# Designing a minibinder against ferredoxin:thioredoxin reductase

The target was ferredoxin:thioredoxin reductase from Desulfovibrionaceae.

Target sequence: MSQPTEKSVMLINNYVKKNCKRTGLNLHPMADVSDAVTTGLAMHMDQLKRPLCPCRFYPDKQEAVQERDWLCPCGDMKNYKYCHCMLFVNAEGMPITEHLPEGHEGRETYGEIADPAPERGRRGQHLPK

Starting binder: MSKLEKRFKKASKRFQREFLRGMREYERQGGKDDSLKIYLIVKIYLFLAIKQQFIDAFEKEDQ

Here is the predicted structure of the unmutated complex.
Amino acid sequence: MSQPTEKSVMLINNYVKKNCKRTGLNLHPMADVSDAVTTGLAMHMDQLKRPLCPCRFYPDKQEAVQERDWLCPCGDMKNYKYCHCMLFVNAEGMPITEHLPEGHEGRETYGEIADPAPERGRRGQHLPK
Amino acid sequence: MSKLEKRFKKASKRFQREFLRGMREYERQGGKDDSLKIYLIVKIYLFLAIKQQFIDAFEKEDQ
């Protein structure tokens, strides 16, 4: 298996740190999980020049990149603070499901998981001073 | 069947379907797409994390 470039790893780590600050979420506490996901993001950065989510299956990765909803942080993260990859989670390692619409696969999988910082990190919210 | 058991059954079935779809495509490409390999590895780790959460939840219900 190819290794991602150091440049892409650095870019992805910076993106991940910024999203954790913006959302008040943590990286998954199991290093194997967070390392696998960030490695996948860095490989997509090398291959596609964009941080396409590594945890979804794409028939056409170039088409998926152009749609933008699957670029990390993805649409579900921006709208609902939900991470399908379990990269951005609460302190216990659970994805946030509180803001997901009824019937979303995340609610079906994890049940009701409260947002630890509900005042920020969703599209349209202002960061507190 | 309890709500917790139904959720785990659905999560397991979803994982199986998604993993098999990725595995078939990885094999079709001759094992040469490293991002599909990462996808498969990540899916395995995610299912292990999900399984642990259900084990913990079942243990809490029994207390």
């Amino acid at each position: 298996m190819s290794q991602p470039t150091e440049k892409s790893v650095m870019l992805i780590n910076n993106y991940v740190k910024k999203n954790c600050k913006r959302t008040g979420l943590n990286l998954h506490p199991m290093a194997d999980v967070s390392d696998a996901v960030t490695t996948g993001l860095a490989m997509h950065m090398d291959q596609l020049k964009r941080p396409l989510c590594p945890c979804r299956f794409y028939p056409d990765k170039q088409e998926a990149v152009q749609e933008r909803d699957w670029l990390c942080p993805c649409g579900d993260m921006k709208n609902y603070k939900y991470c399908h990859c379990m990269l951005f989670v609460n302190a216990e390692g659970m994805p946030i499901t509180e803001h997901l619409p009824e019937g979303h696969e995340g609610r079906e999988t994890y049940g009701e998981i409260a947002d630890p910082a509900p005042e920020r990190g969703r599209r349209g919210q202002h960061l507190p001073k | 069947m309890s709500k917790l058991e139904k959720r785990f059954k659905k999560a397991s079935k979803r994982f199986q379907r998604e993993f098999l779809r990725g595995m078939r495509e990885y094999e079709r490409q001759g094992g040469k797409d490293d991002s599909l390999k990462i996808y498969l590895i990540v899916k395995i780790y995610l299912f292990l994390a999900i399984k642990q959460q259900f084990i913990d939840a079942f243990e809490k219900e029994d207390q």

All structures and outcomes here were computed predictions, untested by experiment.

## Around the target's Met86 and Met94

The first mutant, E18R with A49T, probably made little difference to predicted binding. On binder helix 1, Glu18 had only grazed the target's His84, whereas Arg18 formed a salt bridge with target Glu105. On helix 2, Thr49 rested against target Met86 as alanine had. A new charge pair was no guarantee of progress, and the starting design remained the template for further changes.

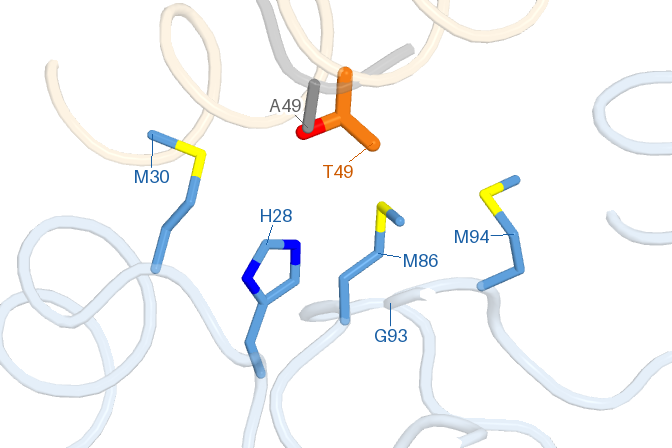
A49T near target Met86 and Met94, with the old side chain in gray, the new one in orange and target residues in blue. These views use one predicted model apiece and draw its polar contacts as dashes; some don't hold up in repeat predictions, and the text doesn't count them.

Applied to the template, Q16E was about neutral for modelled binding. Neither glutamine nor glutamate at this helix 1 position kept up any contact with the target, which plausibly explained the indifference. The change was left out.

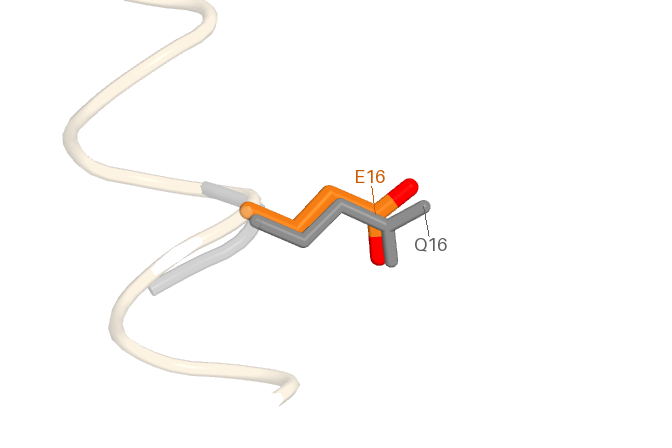
Q16E, with no target residue near enough to be drawn.

Once Q53H was made, the predicted interaction was strengthened. His53, on binder helix 2, lay against target Met94, as glutamine had. A flat ring may have suited the sulfur-containing side chain better than a flexible amide did, although the partner was unchanged. This mutant became the template.

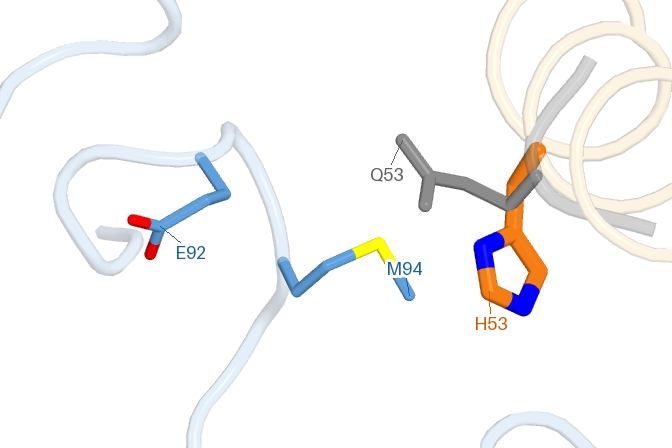
Q53H beside target Glu92 and Met94.

## The target's Phe57 loop and Glu108 helix

L36K probably impaired binding severely, going by the prediction. Leu36, early in binder helix 2, had made a hydrophobic contact with target Phe57. The lysine mutant could not be placed reliably on the target, so its contacts were unknown. Putting a charge against that aromatic ring was a plausible cause, and leucine stayed.

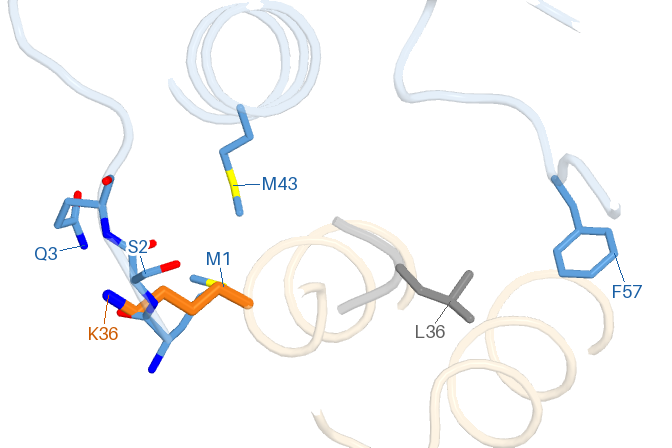
L36K laid onto the earlier design's pose, with target Met1, Met43 and Phe57.

On the template, R7G disfavored computed binding. Arg7 on binder helix 1 had stretched across target Glu108, Thr109 and Tyr110, while glycine scarcely reached Thr109. Glycine removed that packing surface and may also have loosened the helix. Arginine was retained.

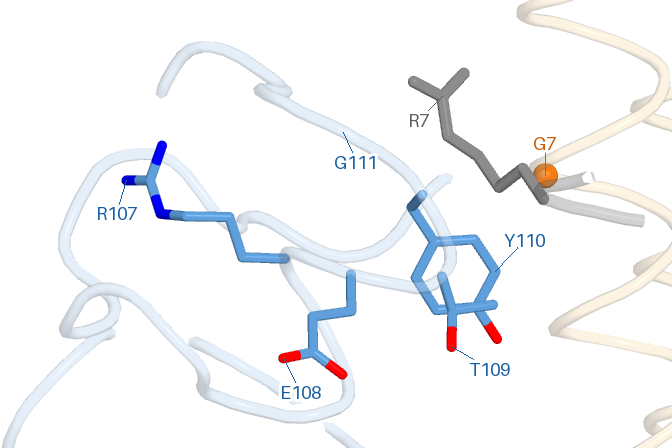
R7G facing target Glu108, Thr109 and Tyr110.

## Helix 2 against the target's Cys55 and His84

With K37Y and V42Y made together, the modelled interaction was undermined. Binder Tyr37 kept lysine's contact with target Met1. Binder Val42 had nestled against target Ala36, Val37 and Cys55; tyrosine gave up Ala36 and reached Cys85, hydrogen bonding to its backbone. Meanwhile, binder Leu46 lost touch with both cysteines. The large ring may have crowded its neighbor, but neither change was isolated, and both were dropped.

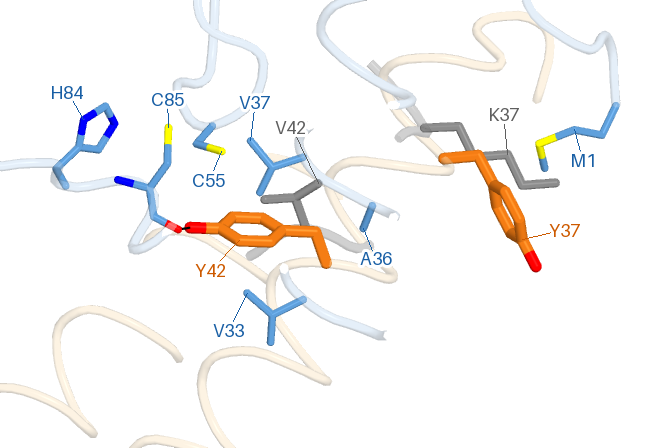
K37Y and V42Y with target Met1, Val37, Cys55 and Cys85.

L46K probably improved binding, according to the prediction. Binder Leu46 had leaned on target Cys55, Cys85 and Met86. Lysine kept the Met86 contact and hydrogen bonded to the backbone and side chain of target His84. Its carbon chain seemingly did part of leucine's job while its amine satisfied polar groups. Nearby, binder Lys43 gained a hydrogen bond to the backbone of target Cys55. L46K joined Q53H in the template.

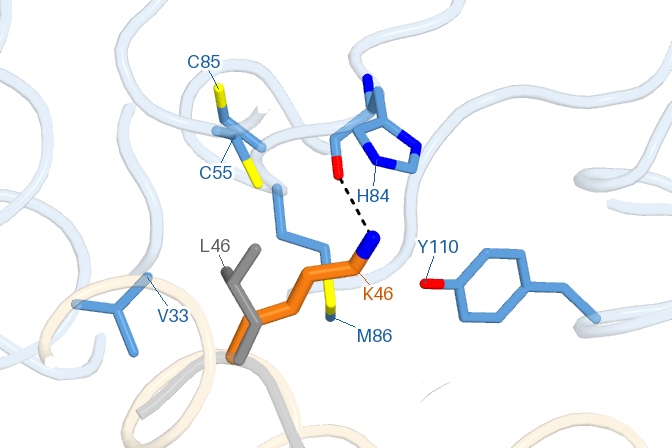
L46K among target Cys55, His84, Cys85 and Met86.

## Along helix 1

Introduced into this template, R21V was roughly neutral for predicted binding. Valine sat against target Phe57 just as binder Arg21 had, suggesting that this contact needed nonpolar surface more than charge. The template kept arginine.

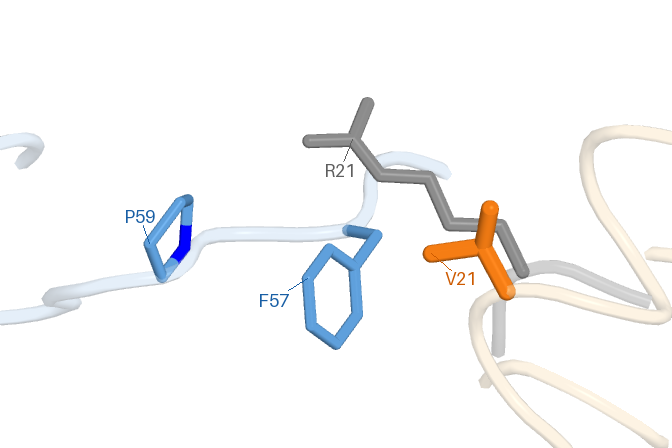
R21V next to target Phe57 and Pro59.

Once R7N was made, the computed interaction was weakened. In this template, binder Arg7 lay on target Thr109. Asparagine instead contacted target Glu108 and hydrogen bonded to its backbone. Like glycine, asparagine is shorter than arginine and a poorer helix former, so either property could have explained both results. The change was discarded.

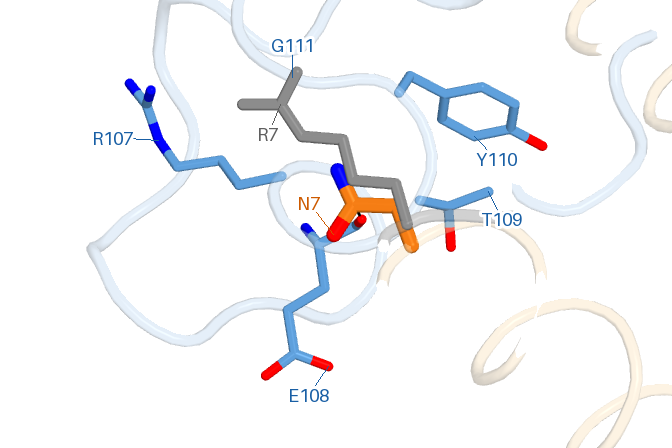
R7N alongside target Glu108, Thr109 and Tyr110.

## The binder's Lys43

K43E was predicted to impair binding heavily. Lys43 on binder helix 2 had lain against target Cys55, donating hydrogen bonds to its backbone and to target His84. Glutamate only brushed Cys55. A carboxylate cannot donate those bonds, which likely contributed to the loss, and the mutant was set aside.

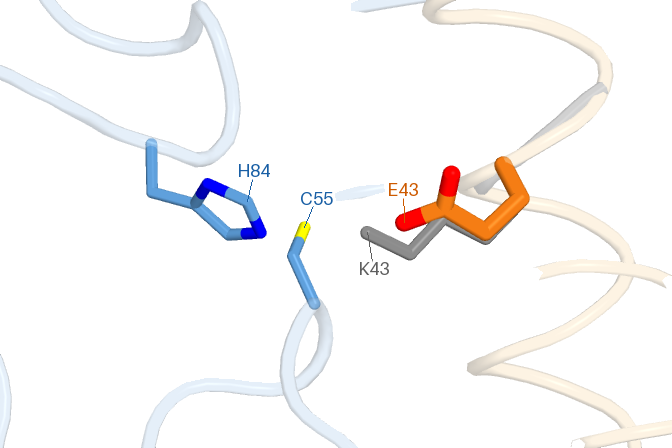
K43E with target Cys55 and His84.

Applied to the same template, K43R disfavored modelled binding, though less drastically. Arginine preserved the bond to the backbone of target Cys55 but lost the one to His84. Positive charge alone was apparently insufficient, and lysine's compact amine may have bridged these partners better than a broad guanidinium group. Lysine stayed.

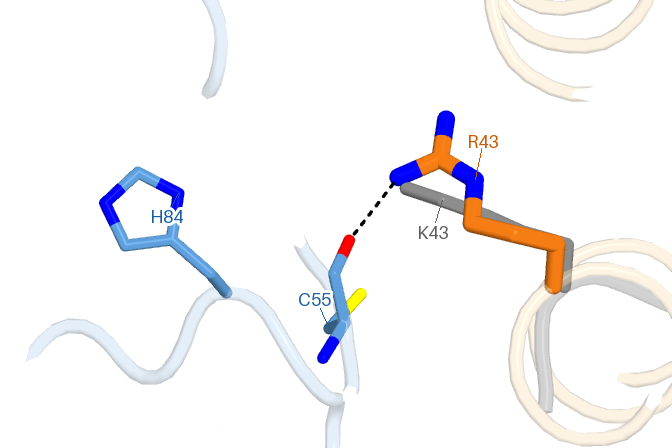
K43R with target Cys55 and His84.

## The flanks, from the target's N-terminus to its Tyr110

With K37V in place, the predicted interaction was undermined. Valine on binder helix 2 still touched target Met1, as lysine had, but neighboring binder Leu36 lost its contact with target Phe57. A beta-branched residue may have disturbed this end of the helix, although the direct contact offered no explanation. The change was not kept.

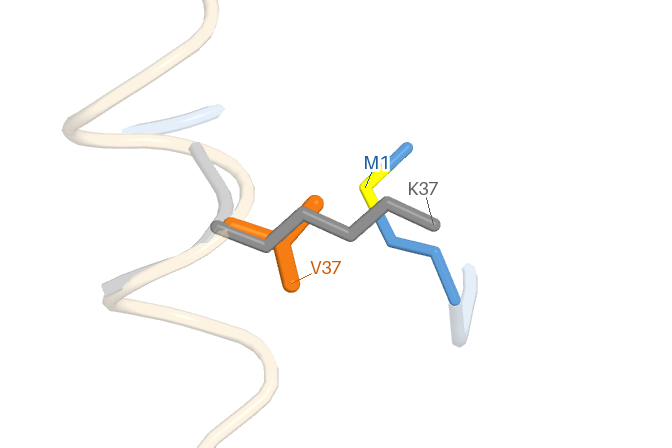
K37V beside target Met1.

E25D with I50E probably impaired binding greatly, as modelled. Asp25 on binder helix 1 maintained glutamate's contact with target Phe57. Glu50 on helix 2 stayed against target Met86 and Tyr110, like isoleucine, and added a hydrogen bond to Tyr110. Stripping water from a carboxylate in that greasy patch may have cost more than the bond repaid, but the changes were not tested separately. Neither was carried forward.

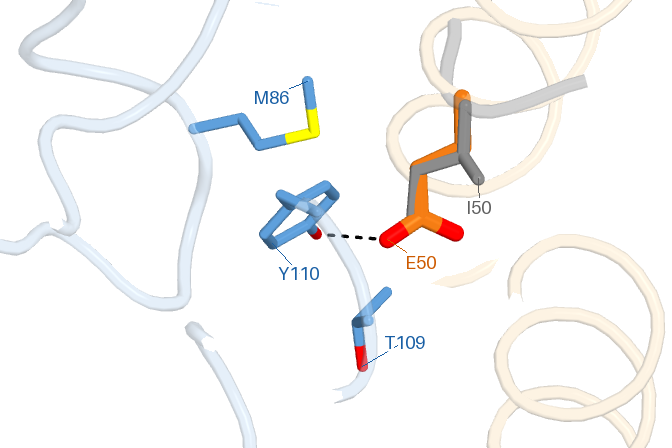
I50E with target Met86, Thr109 and Tyr110.

On the template, D34T disfavored predicted binding. Asp34, at the start of binder helix 2, had touched target Met1 and hydrogen bonded to the backbone and side chain of Ser2. Threonine made only glancing contact with target Ser2, Met43 and Gln47. The carboxylate appeared to anchor the target's N-terminus, and it was retained.

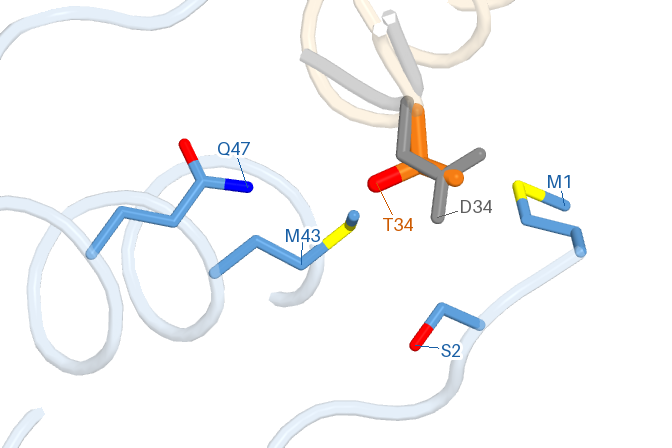
D34T near target Met1, Ser2, Met43 and Gln47.

Once R7G and E25L were made, the computed interaction was greatly weakened. Binder Gly7 merely skimmed target Glu108 and Thr109, giving up arginine's packing, while binder Leu25 still met target Phe57. R7G alone had done less harm, hinting that E25L added to the damage, but that had been on an earlier template. Both changes were dropped.

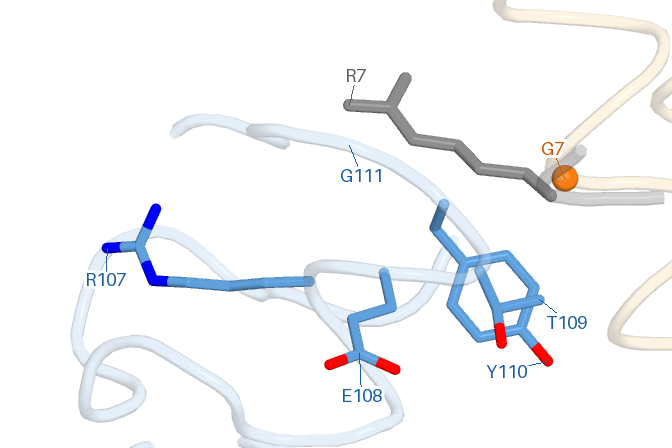
R7G opposite the target stretch from Arg107 to Gly111.

## The target helix around Ala36

I38Q with V42I probably improved binding, by the prediction. On binder helix 2, Ile38 had contacted target Gly40 and Met43. Glutamine lay along Thr39 and Met43 of the target and hydrogen bonded to the backbone of its Ala36. Binder Ile42 kept valine's contacts with target Ala36 and Val37 and reached Pro54 in place of Cys55. The polar bond, the modestly larger hydrophobic group, or both could have been responsible. Both changes were kept.

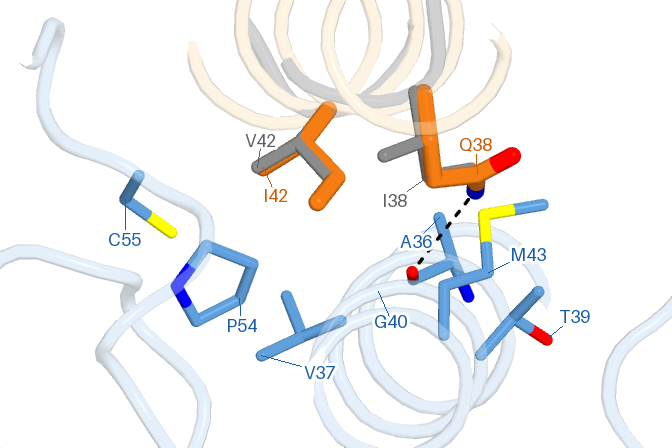
I38Q and V42I with target Ala36, Val37, Thr39, Met43 and Pro54.

## What the target wanted

The best design carried I38Q, V42I, L46K and Q53H. Its predicted binding was far better than the starting design's, and its interface was modelled with confidence.

Final sequence: MSKLEKRFKKASKRFQREFLRGMREYERQGGKDDSLKQYLIIKIYKFLAIKQHFIDAFEKEDQ

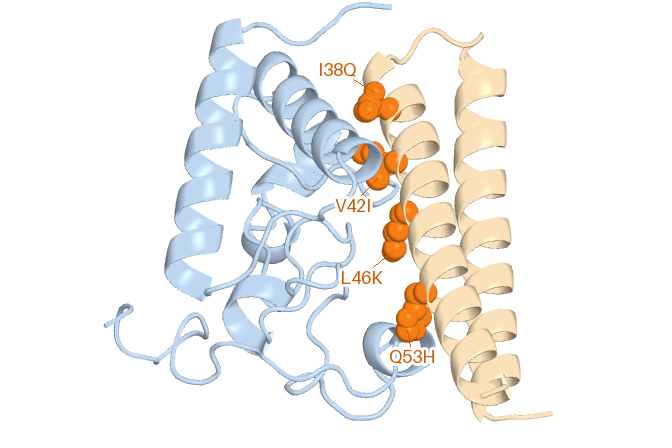
The whole final complex, with the target in pale blue, the binder in pale orange and the side chains that differ from the start as orange spheres.

The predictions favored a binder whose helix 2 combined hydrogen bond donors with hydrophobic packing. Lys43 and Lys46 engaged the target's His84 and nearby backbone. Around them, binder Leu36 covered target Phe57, Ile50 met target Met86 and Tyr110, and His53 suited target Met94. Binder Gln38 and Ile42 were favored as a pair against the target's Ala36 helix. On the flanks, the predictions preferred Asp34 and Lys37 at the target's N-terminus and a long Arg7 over its Thr109 region, while binder positions 16, 18, 21 and 49 tolerated the changes tried.

They disfavored lysine at binder position 36, glutamate or even arginine at 43, glycine or asparagine at 7, threonine at 34 and valine at 37. A bulky ring at 42, an acid at 50 and replacements for Glu25 also looked worth avoiding, though each appeared only alongside another change. A new hydrogen bond was not enough by itself: in the favored mutants that added one, the side chain also kept hydrophobic contact with the target.